The target is an HTH marR-type domain-containing protein from Alphaproteobacteria.

Target sequence: MQDASDRDGAETLTAGDGESQIAYKLRLAQIAAYRAFEERVTGYGKAPRYLGLLMIIGANPGSNQSSLAEAVGLRRSSLVAILDQLERDRIVRRDPAPDDRRSKAVRLTGHGSRVLKELTEEAEAHEAALTRGIPEADLAILRAALDRIILNMRALDMPAANAAADRTDSLSRS

Starting minibinder sequence: DDDDDDDDDIADYLWLLYFAARGAANGGSEEEVRAAKELLKRAVANSPGLSDMTPEQVDRAFDTLARAFRKFRRR

Predicted starting complex, target first:
């Protein structure tokens, strides 16, 4: 009963068990990592949000907007809105295609290519900073644990999971 | 305005797609690639702004980006 009473005064002001909760730790880590990444990529406008699209554009210069939308699984209207932002930031340019003037050919600008390279490097630096001082064996355990947490939460969202008390054994059927 | 949540979902998707495909391009095993695709598809399925995206579209986007990484990686 008196185990906690031996502490110095500063440690008697802890938040209790809330600091050990996994959900609390996940929220704090997410906030810290996101804030640090935003600071790292300040000055790149909207480009960091769309790194995946920029990689595809850079690998496939001259692709039209419909092909790019299909390549990333987005509606064309959503892709066009993103390209509007990136063109305002001088990251991409769109030119009418020689054979079909309704079709816009999309490319990185020279500036866009430099930005893509720099952001790729910043993403690697961010991962290195995030994991600094953590042994690789601990990172492997952490990755596996995070994957299981993600799967656990999705099981709660499934309607079959909520009704599963009646039908859980049917999953072993056949 | 009304599309702000959808824009955030799209940006989150493109961010997740980038890192998942980057891992695959950097020497991920077939099992690691399959697991990364499954996690990405589940994240997409839970994103309201991406409700019309199919698992097949996610698989294709993943593979396209992994190929793009291989084209631009230094050696």

Every structure and binding outcome here is a prediction from modeling, not a measurement.

Would you kindly say whether a candidate with p.Ile10Val and p.Leu65Lys binds more tightly or more loosely than the starting design?

Prediction: Far more loosely, with no reliable placement on the target. In the starting binder, Ile10 of helix 1 touches target Leu74, and Leu65 of helix 3 rests against target Gly52, Met55 and Ile56. Valine shortens one hydrophobic side chain, and lysine brings charge to a nonpolar patch. Burying that charge seems the likelier problem, but the two effects cannot be separated.

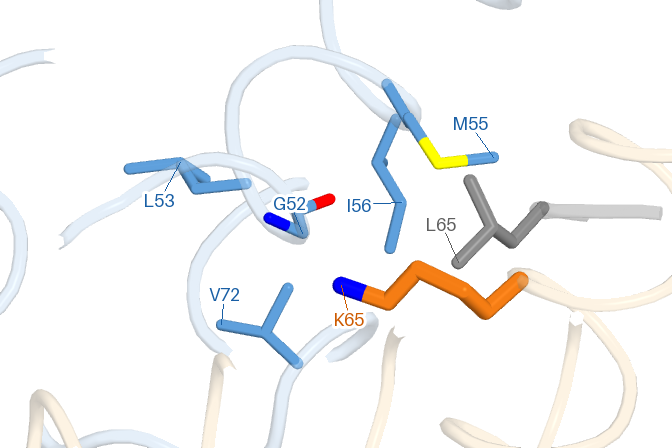
Binder p.Leu65Lys is shown near target Gly52, Met55 and Ile56, with the old side chain gray, the new one orange and target residues blue. Only one of the repeated predictions is pictured each time, with dashes for its possible hydrogen bonds; only those that persist from model to model count as bonds in the text.

Is the effect of p.Asp52Glu with p.Phe72Arg on affinity positive, negative or null?

Prediction: Negative, so the starting design stays. In a binder loop, Glu52 keeps the salt bridge that aspartate makes with target Arg75. In helix 3, Arg72 lies against target Met55 as phenylalanine does, but binder Lys71 stops packing against target Ala59. A charged group may suit the methionine poorly, though either substitution could contribute.

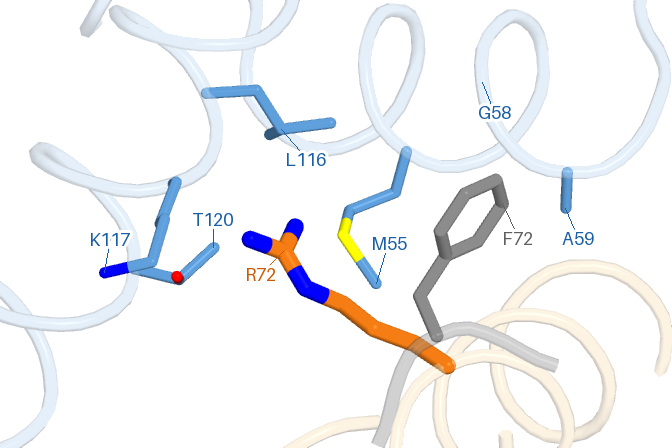
Binder p.Phe72Arg is shown near target Met55, Gly58 and Ala59.

Would you expect p.Phe72His alone to help the binder engage the target?

Prediction: No, it should hinder engagement. The smaller, more polar histidine gives up phenylalanine's contact with target Met55 and finds no stable replacement, suggesting that this position prefers a nonpolar side chain. Some packing appears elsewhere, but binder Glu32 also comes close to the like-charged target Asp147.

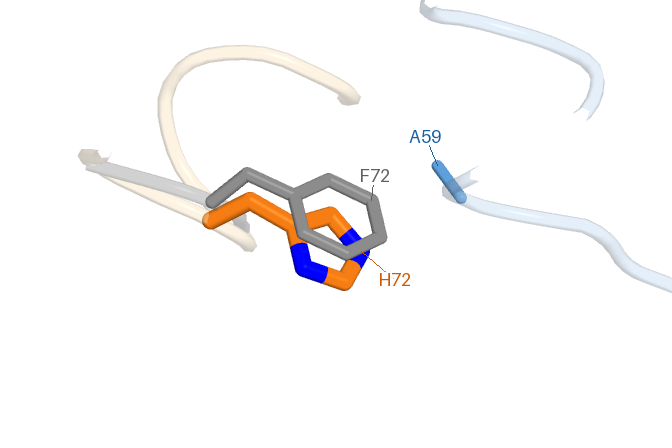
Binder p.Phe72His is shown near target Ala59, with the old binder laid onto the new pose.

True or false: a p.Asp8Glu candidate would outperform the best design so far, still the starting one.

Prediction: False, the two would roughly tie, and the substitution is not kept. Near the start of binder helix 1, either acid forms a salt bridge with target Arg49, so the extra length appears to add little.

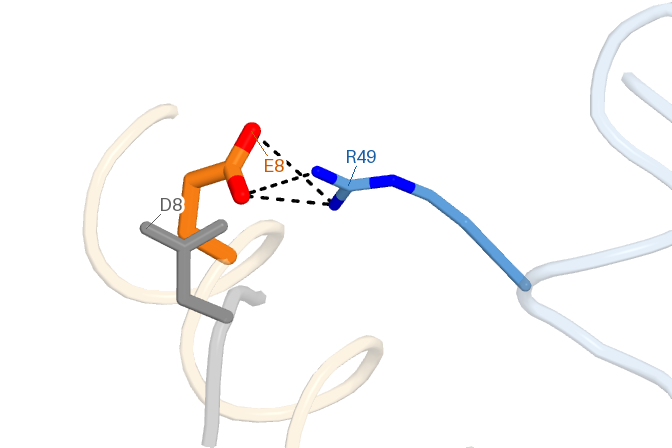
Binder p.Asp8Glu is shown beside target Arg49.

What does p.Tyr13His do to affinity for the target?

Prediction: It lowers it sharply, leaving the binder's position uncertain. Tyr13, in binder helix 1, hydrogen-bonds to the backbone of target Val72 and packs against both that residue and Leu74. Histidine can also form hydrogen bonds, but probably lacks the reach and hydrophobic surface to do both jobs.

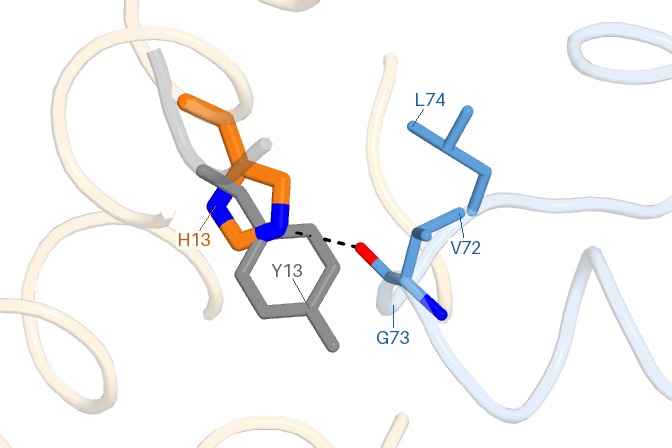
Binder p.Tyr13His is shown near target Val72, Gly73 and Leu74.

Could you say whether a p.Arg42Val candidate binds more tightly or more loosely than the best design so far?

Prediction: More tightly, and it becomes the best design so far. Arg42, in binder helix 2, lies against target Leu151 and Arg154, whereas valine packs against target Ile150 and Arg154. The gain plausibly comes from removing a positive charge beside another and offering the isoleucine a compact hydrophobic partner. It comes even though binder Ala68 loses contact with target Met55.

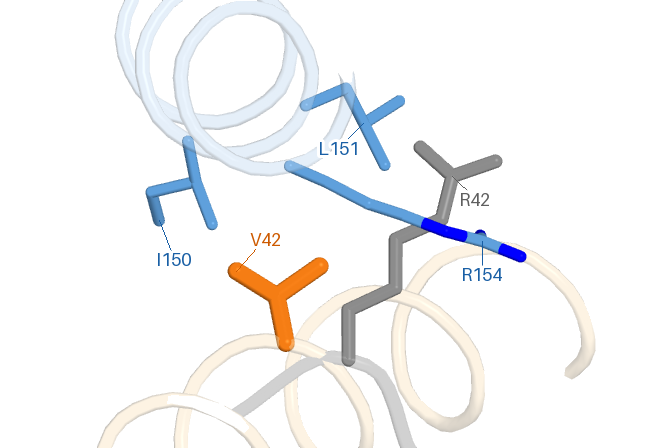
Binder p.Arg42Val is shown near target Ile150, Leu151 and Arg154.

With Val42 carried forward, is the effect of p.Ala11Ser positive, negative or null?

Prediction: Essentially null, so alanine stays. Both small side chains pack against target Arg49 from binder helix 1, and the serine hydroxyl makes no evident new interaction.

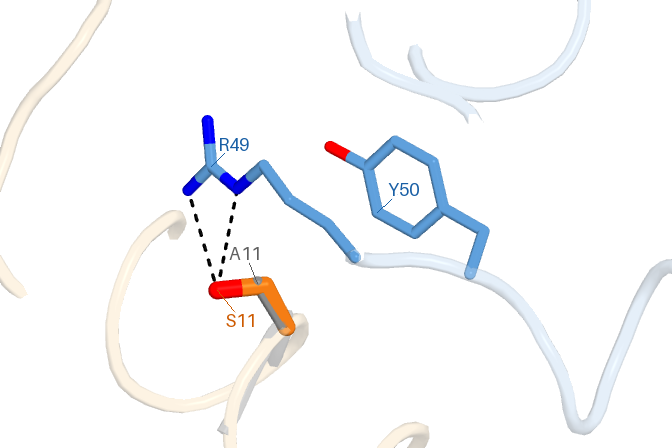
Binder p.Ala11Ser is shown near target Arg49 and Tyr50.

Would you expect p.Leu39Met with p.Arg60Leu to help engagement?

Prediction: No, engagement seems about the same, and neither is kept. In binder helix 2, methionine covers the same target residues as leucine: Asp147, Ile150 and Leu151. Position 60, in helix 3, only grazes the target, at Ala71 with arginine and at Glu70 and Ala71 with leucine. Binder Phe72 loses contact with target Gly58, at no clear net cost.

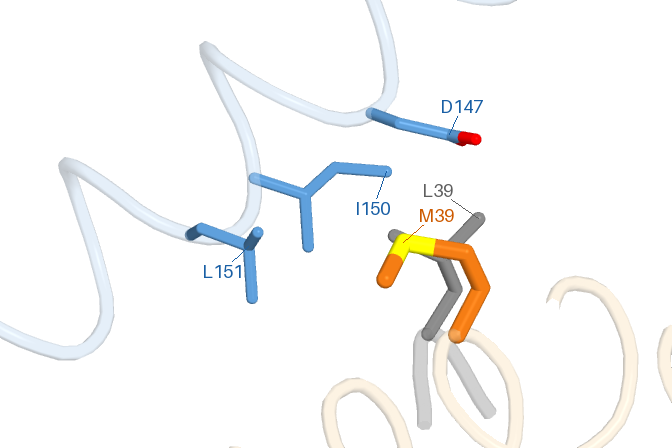
Binder p.Leu39Met is shown near target Asp147, Ile150 and Leu151.

True or false: a p.Arg73Met candidate would outperform the best design so far.

Prediction: False, they would be about level, so arginine stays. Arg73, in binder helix 3, forms a salt bridge with target Glu124, which methionine merely brushes. Meanwhile, binder Ala68 regains contact with target Met55. Either this compensates or the salt bridge is worth little, as is common for solvent-exposed pairs.

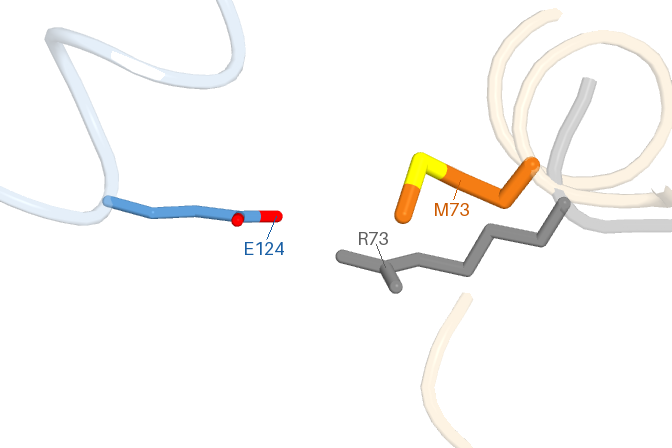
Binder p.Arg73Met is shown beside target Glu124.

What does p.Tyr18Arg do to affinity?

Prediction: It lowers it greatly. From binder helix 1, Tyr18 spreads across target Leu51, Gly52, Met55 and Ala123. Arginine retains only the Leu51 and Gly52 contacts, and neighboring binder Phe19 also loses target Ala123. A flexible, charged chain seems a poor replacement for a broad ring on this nonpolar surface.

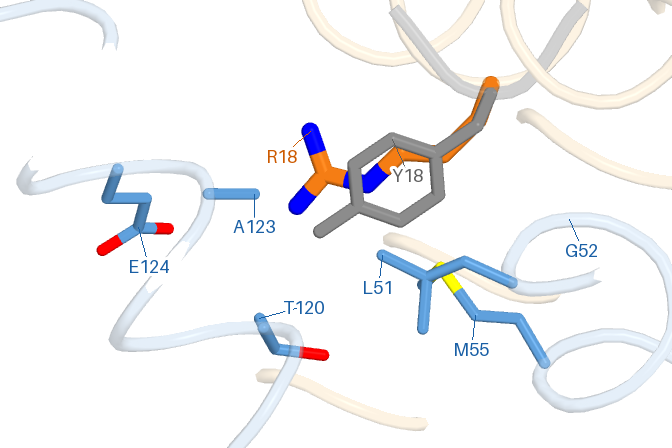
Binder p.Tyr18Arg is shown near target Leu51, Gly52, Met55 and Ala123.

Would you kindly say whether p.Asp7Glu with p.Phe72Leu makes binding tighter or looser?

Prediction: Tighter, making this candidate the best design so far. In binder helix 1, Asp7 scarcely reaches target Arg49, while the longer glutamate forms a salt bridge with it and a hydrogen bond with target Gln85. Binder Phe72, which by now touches target Met55, Gly58, Ala59 and Leu116, gives way to a leucine that holds all but Leu116. Unlike arginine and histidine, leucine keeps this position nonpolar. The new polar bonds are an appealing explanation, but neither substitution is tested alone.

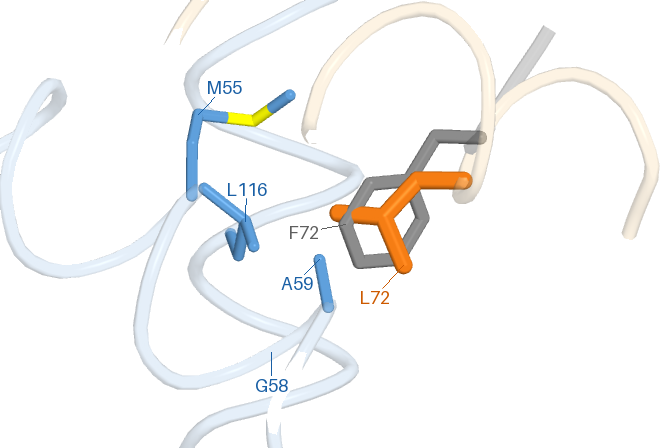
Binder p.Phe72Leu is shown near target Met55, Gly58, Ala59 and Leu116.

With Glu7, Val42 and Leu72 in place, is the effect of p.Asp52His positive, negative or null?

Prediction: Roughly null, so aspartate stays. The binder loop gives up its salt bridge with target Arg75, but histidine packs against that arginine and hydrogen-bonds both to it and to the backbone of target Gly73. One set of polar contacts seems to stand in for the other.

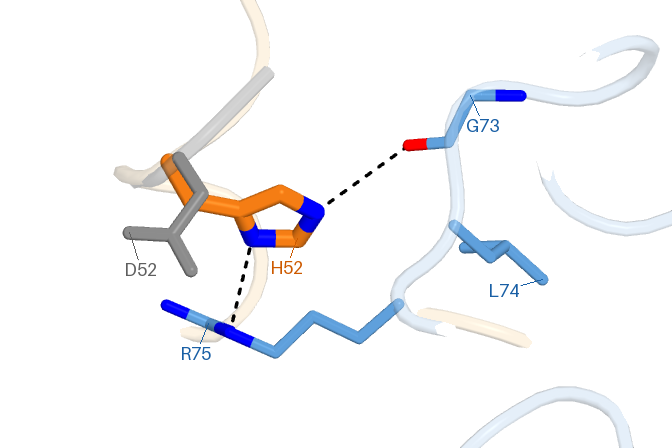
Binder p.Asp52His is shown near target Gly73, Leu74 and Arg75.

Would you expect p.Tyr13Asn with p.Leu50Met to help engagement?

Prediction: No, it should hinder engagement severely. Binder Asn13 keeps neither tyrosine's hydrogen bond nor its packing at target Val72 and Leu74. In the binder loop, Leu50 only skims target Leu74, and methionine makes no lasting contact. Binder Leu14 and Ala61 also lose target Leu74 and Val72, respectively. Given the earlier histidine result, losing tyrosine is the likely cause, although the loop substitution may contribute.

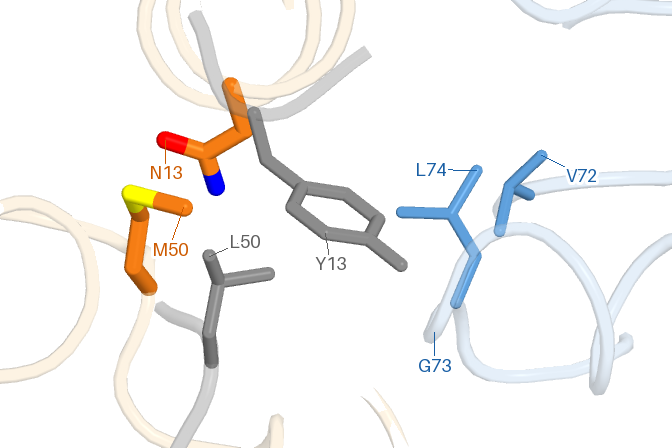
Binder p.Tyr13Asn and p.Leu50Met are shown near target Val72, Gly73 and Leu74.

True or false: a p.Glu38Asp candidate would outperform the best design so far.

Prediction: False, they would be close to even, and glutamate stays. Glu38, in binder helix 2, forms a salt bridge with target Arg154 that the shorter aspartate fails to maintain. Binder Trp15 gains contact with target Phe37, so the bridge may be either dispensable or offset.

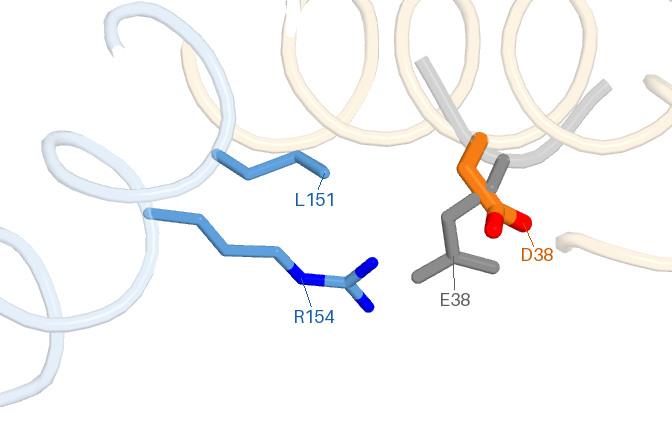
Binder p.Glu38Asp is shown near target Leu151 and Arg154.

What does p.Tyr18Leu do to affinity?

Prediction: It lowers it substantially. Leucine touches target Leu51, Gly52 and Met55, just as tyrosine does in the best design so far, so the local contacts do not explain the drop. Nearby, however, binder Leu14 loses target Val72 and Leu74. Since arginine also fares badly, the ring's size and shape may help seat helix 1 in a way that hydrophobicity alone cannot.

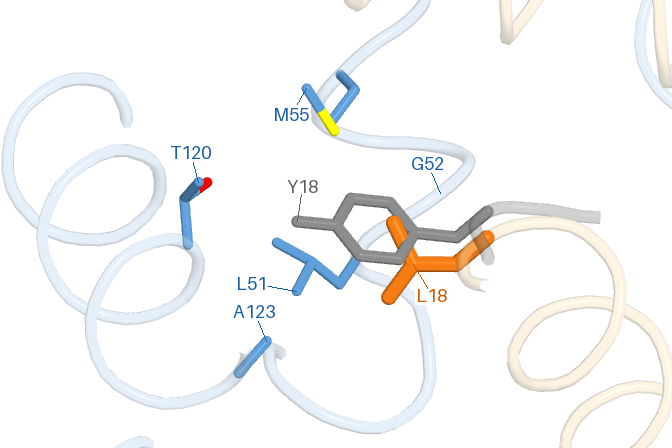
Binder p.Tyr18Leu is shown near target Leu51, Gly52 and Met55.

Could you say whether a candidate with p.Ala35Arg and p.Ala36Met binds more tightly or more loosely than the best design so far?

Prediction: Neither; it binds about as well and is not adopted. Both alanines, in binder helix 2, lack stable contact with the target. Arg35 adds packing and a salt bridge with target Asp147, while Met36 finds no partner. Binder Tyr18 gains target Ala123 as binder Leu14 loses target Leu74, and the changes bring no clear net benefit.

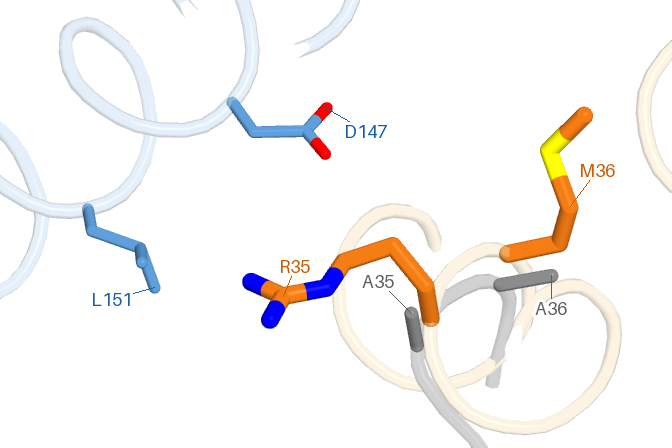
Binder p.Ala35Arg and p.Ala36Met are shown with target Asp147 and Leu151.

Is the effect of p.Ala61Trp on affinity positive, negative or null?

Prediction: Strongly negative, and no dependable bound arrangement emerges. Ala61, in binder helix 3, sits against target Val72, which binder Tyr13 and Leu14 also touch. There is probably no room for tryptophan's bulky rings in this close fit.

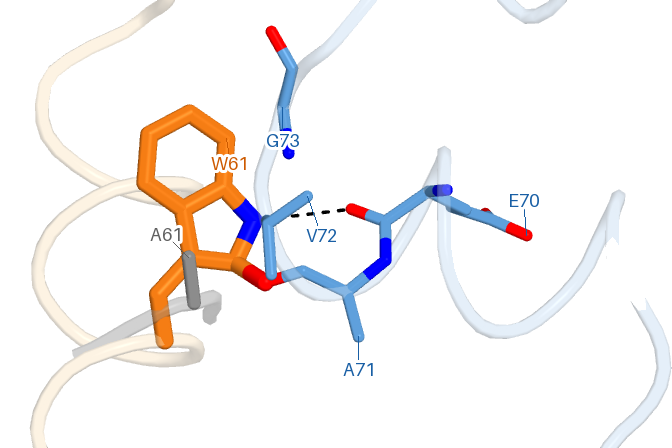
Binder p.Ala61Trp is shown near target Glu70, Ala71, Val72 and Gly73.

The best design overall carries p.Asp7Glu, p.Arg42Val and p.Phe72Leu. It is predicted to bind far better than the starting design, with a confidently modeled interface.

Final sequence: DDDDDDEDDIADYLWLLYFAARGAANGGSEEEVRAAKELLKVAVANSPGLSDMTPEQVDRAFDTLARAFRKLRRR

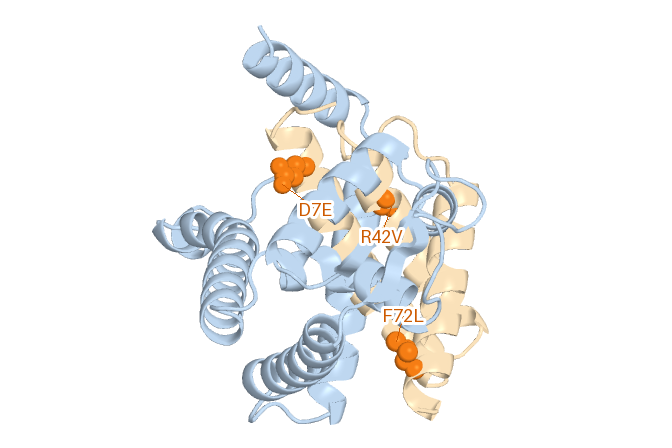
The whole final complex is shown with the target pale blue, the binder pale orange and the side chains that differ from the start as orange spheres.

For this target, the predictions favor close, largely nonpolar packing at two neighboring patches. At target Val72 and Leu74, they favor binder Tyr13 with its backbone hydrogen bond, hydrophobic Ile10 and Leu14 alongside, and a small residue at 61. Across target Leu51, Gly52, Met55 and Ile56, they favor binder Tyr18 and hydrophobic side chains at 65 and 72, the latter also reaching target Ala59. At target Ile150 and Leu151, leucine or methionine appears to suit binder position 39, and valine is preferred to arginine at 42.

Polar contacts allow more latitude. An acid long enough to reach target Arg49 from binder position 7 belongs to the best design, though its separate contribution is unknown. Losing salt bridges at binder positions 38, 52 or 73, or adding one at 35, changes predicted binding little. The predictions argue against replacing either key binder tyrosine, adding bulk at 61, putting positive charge at 42 beside target Arg154, or turning charged or polar side chains toward the patch around target Met55.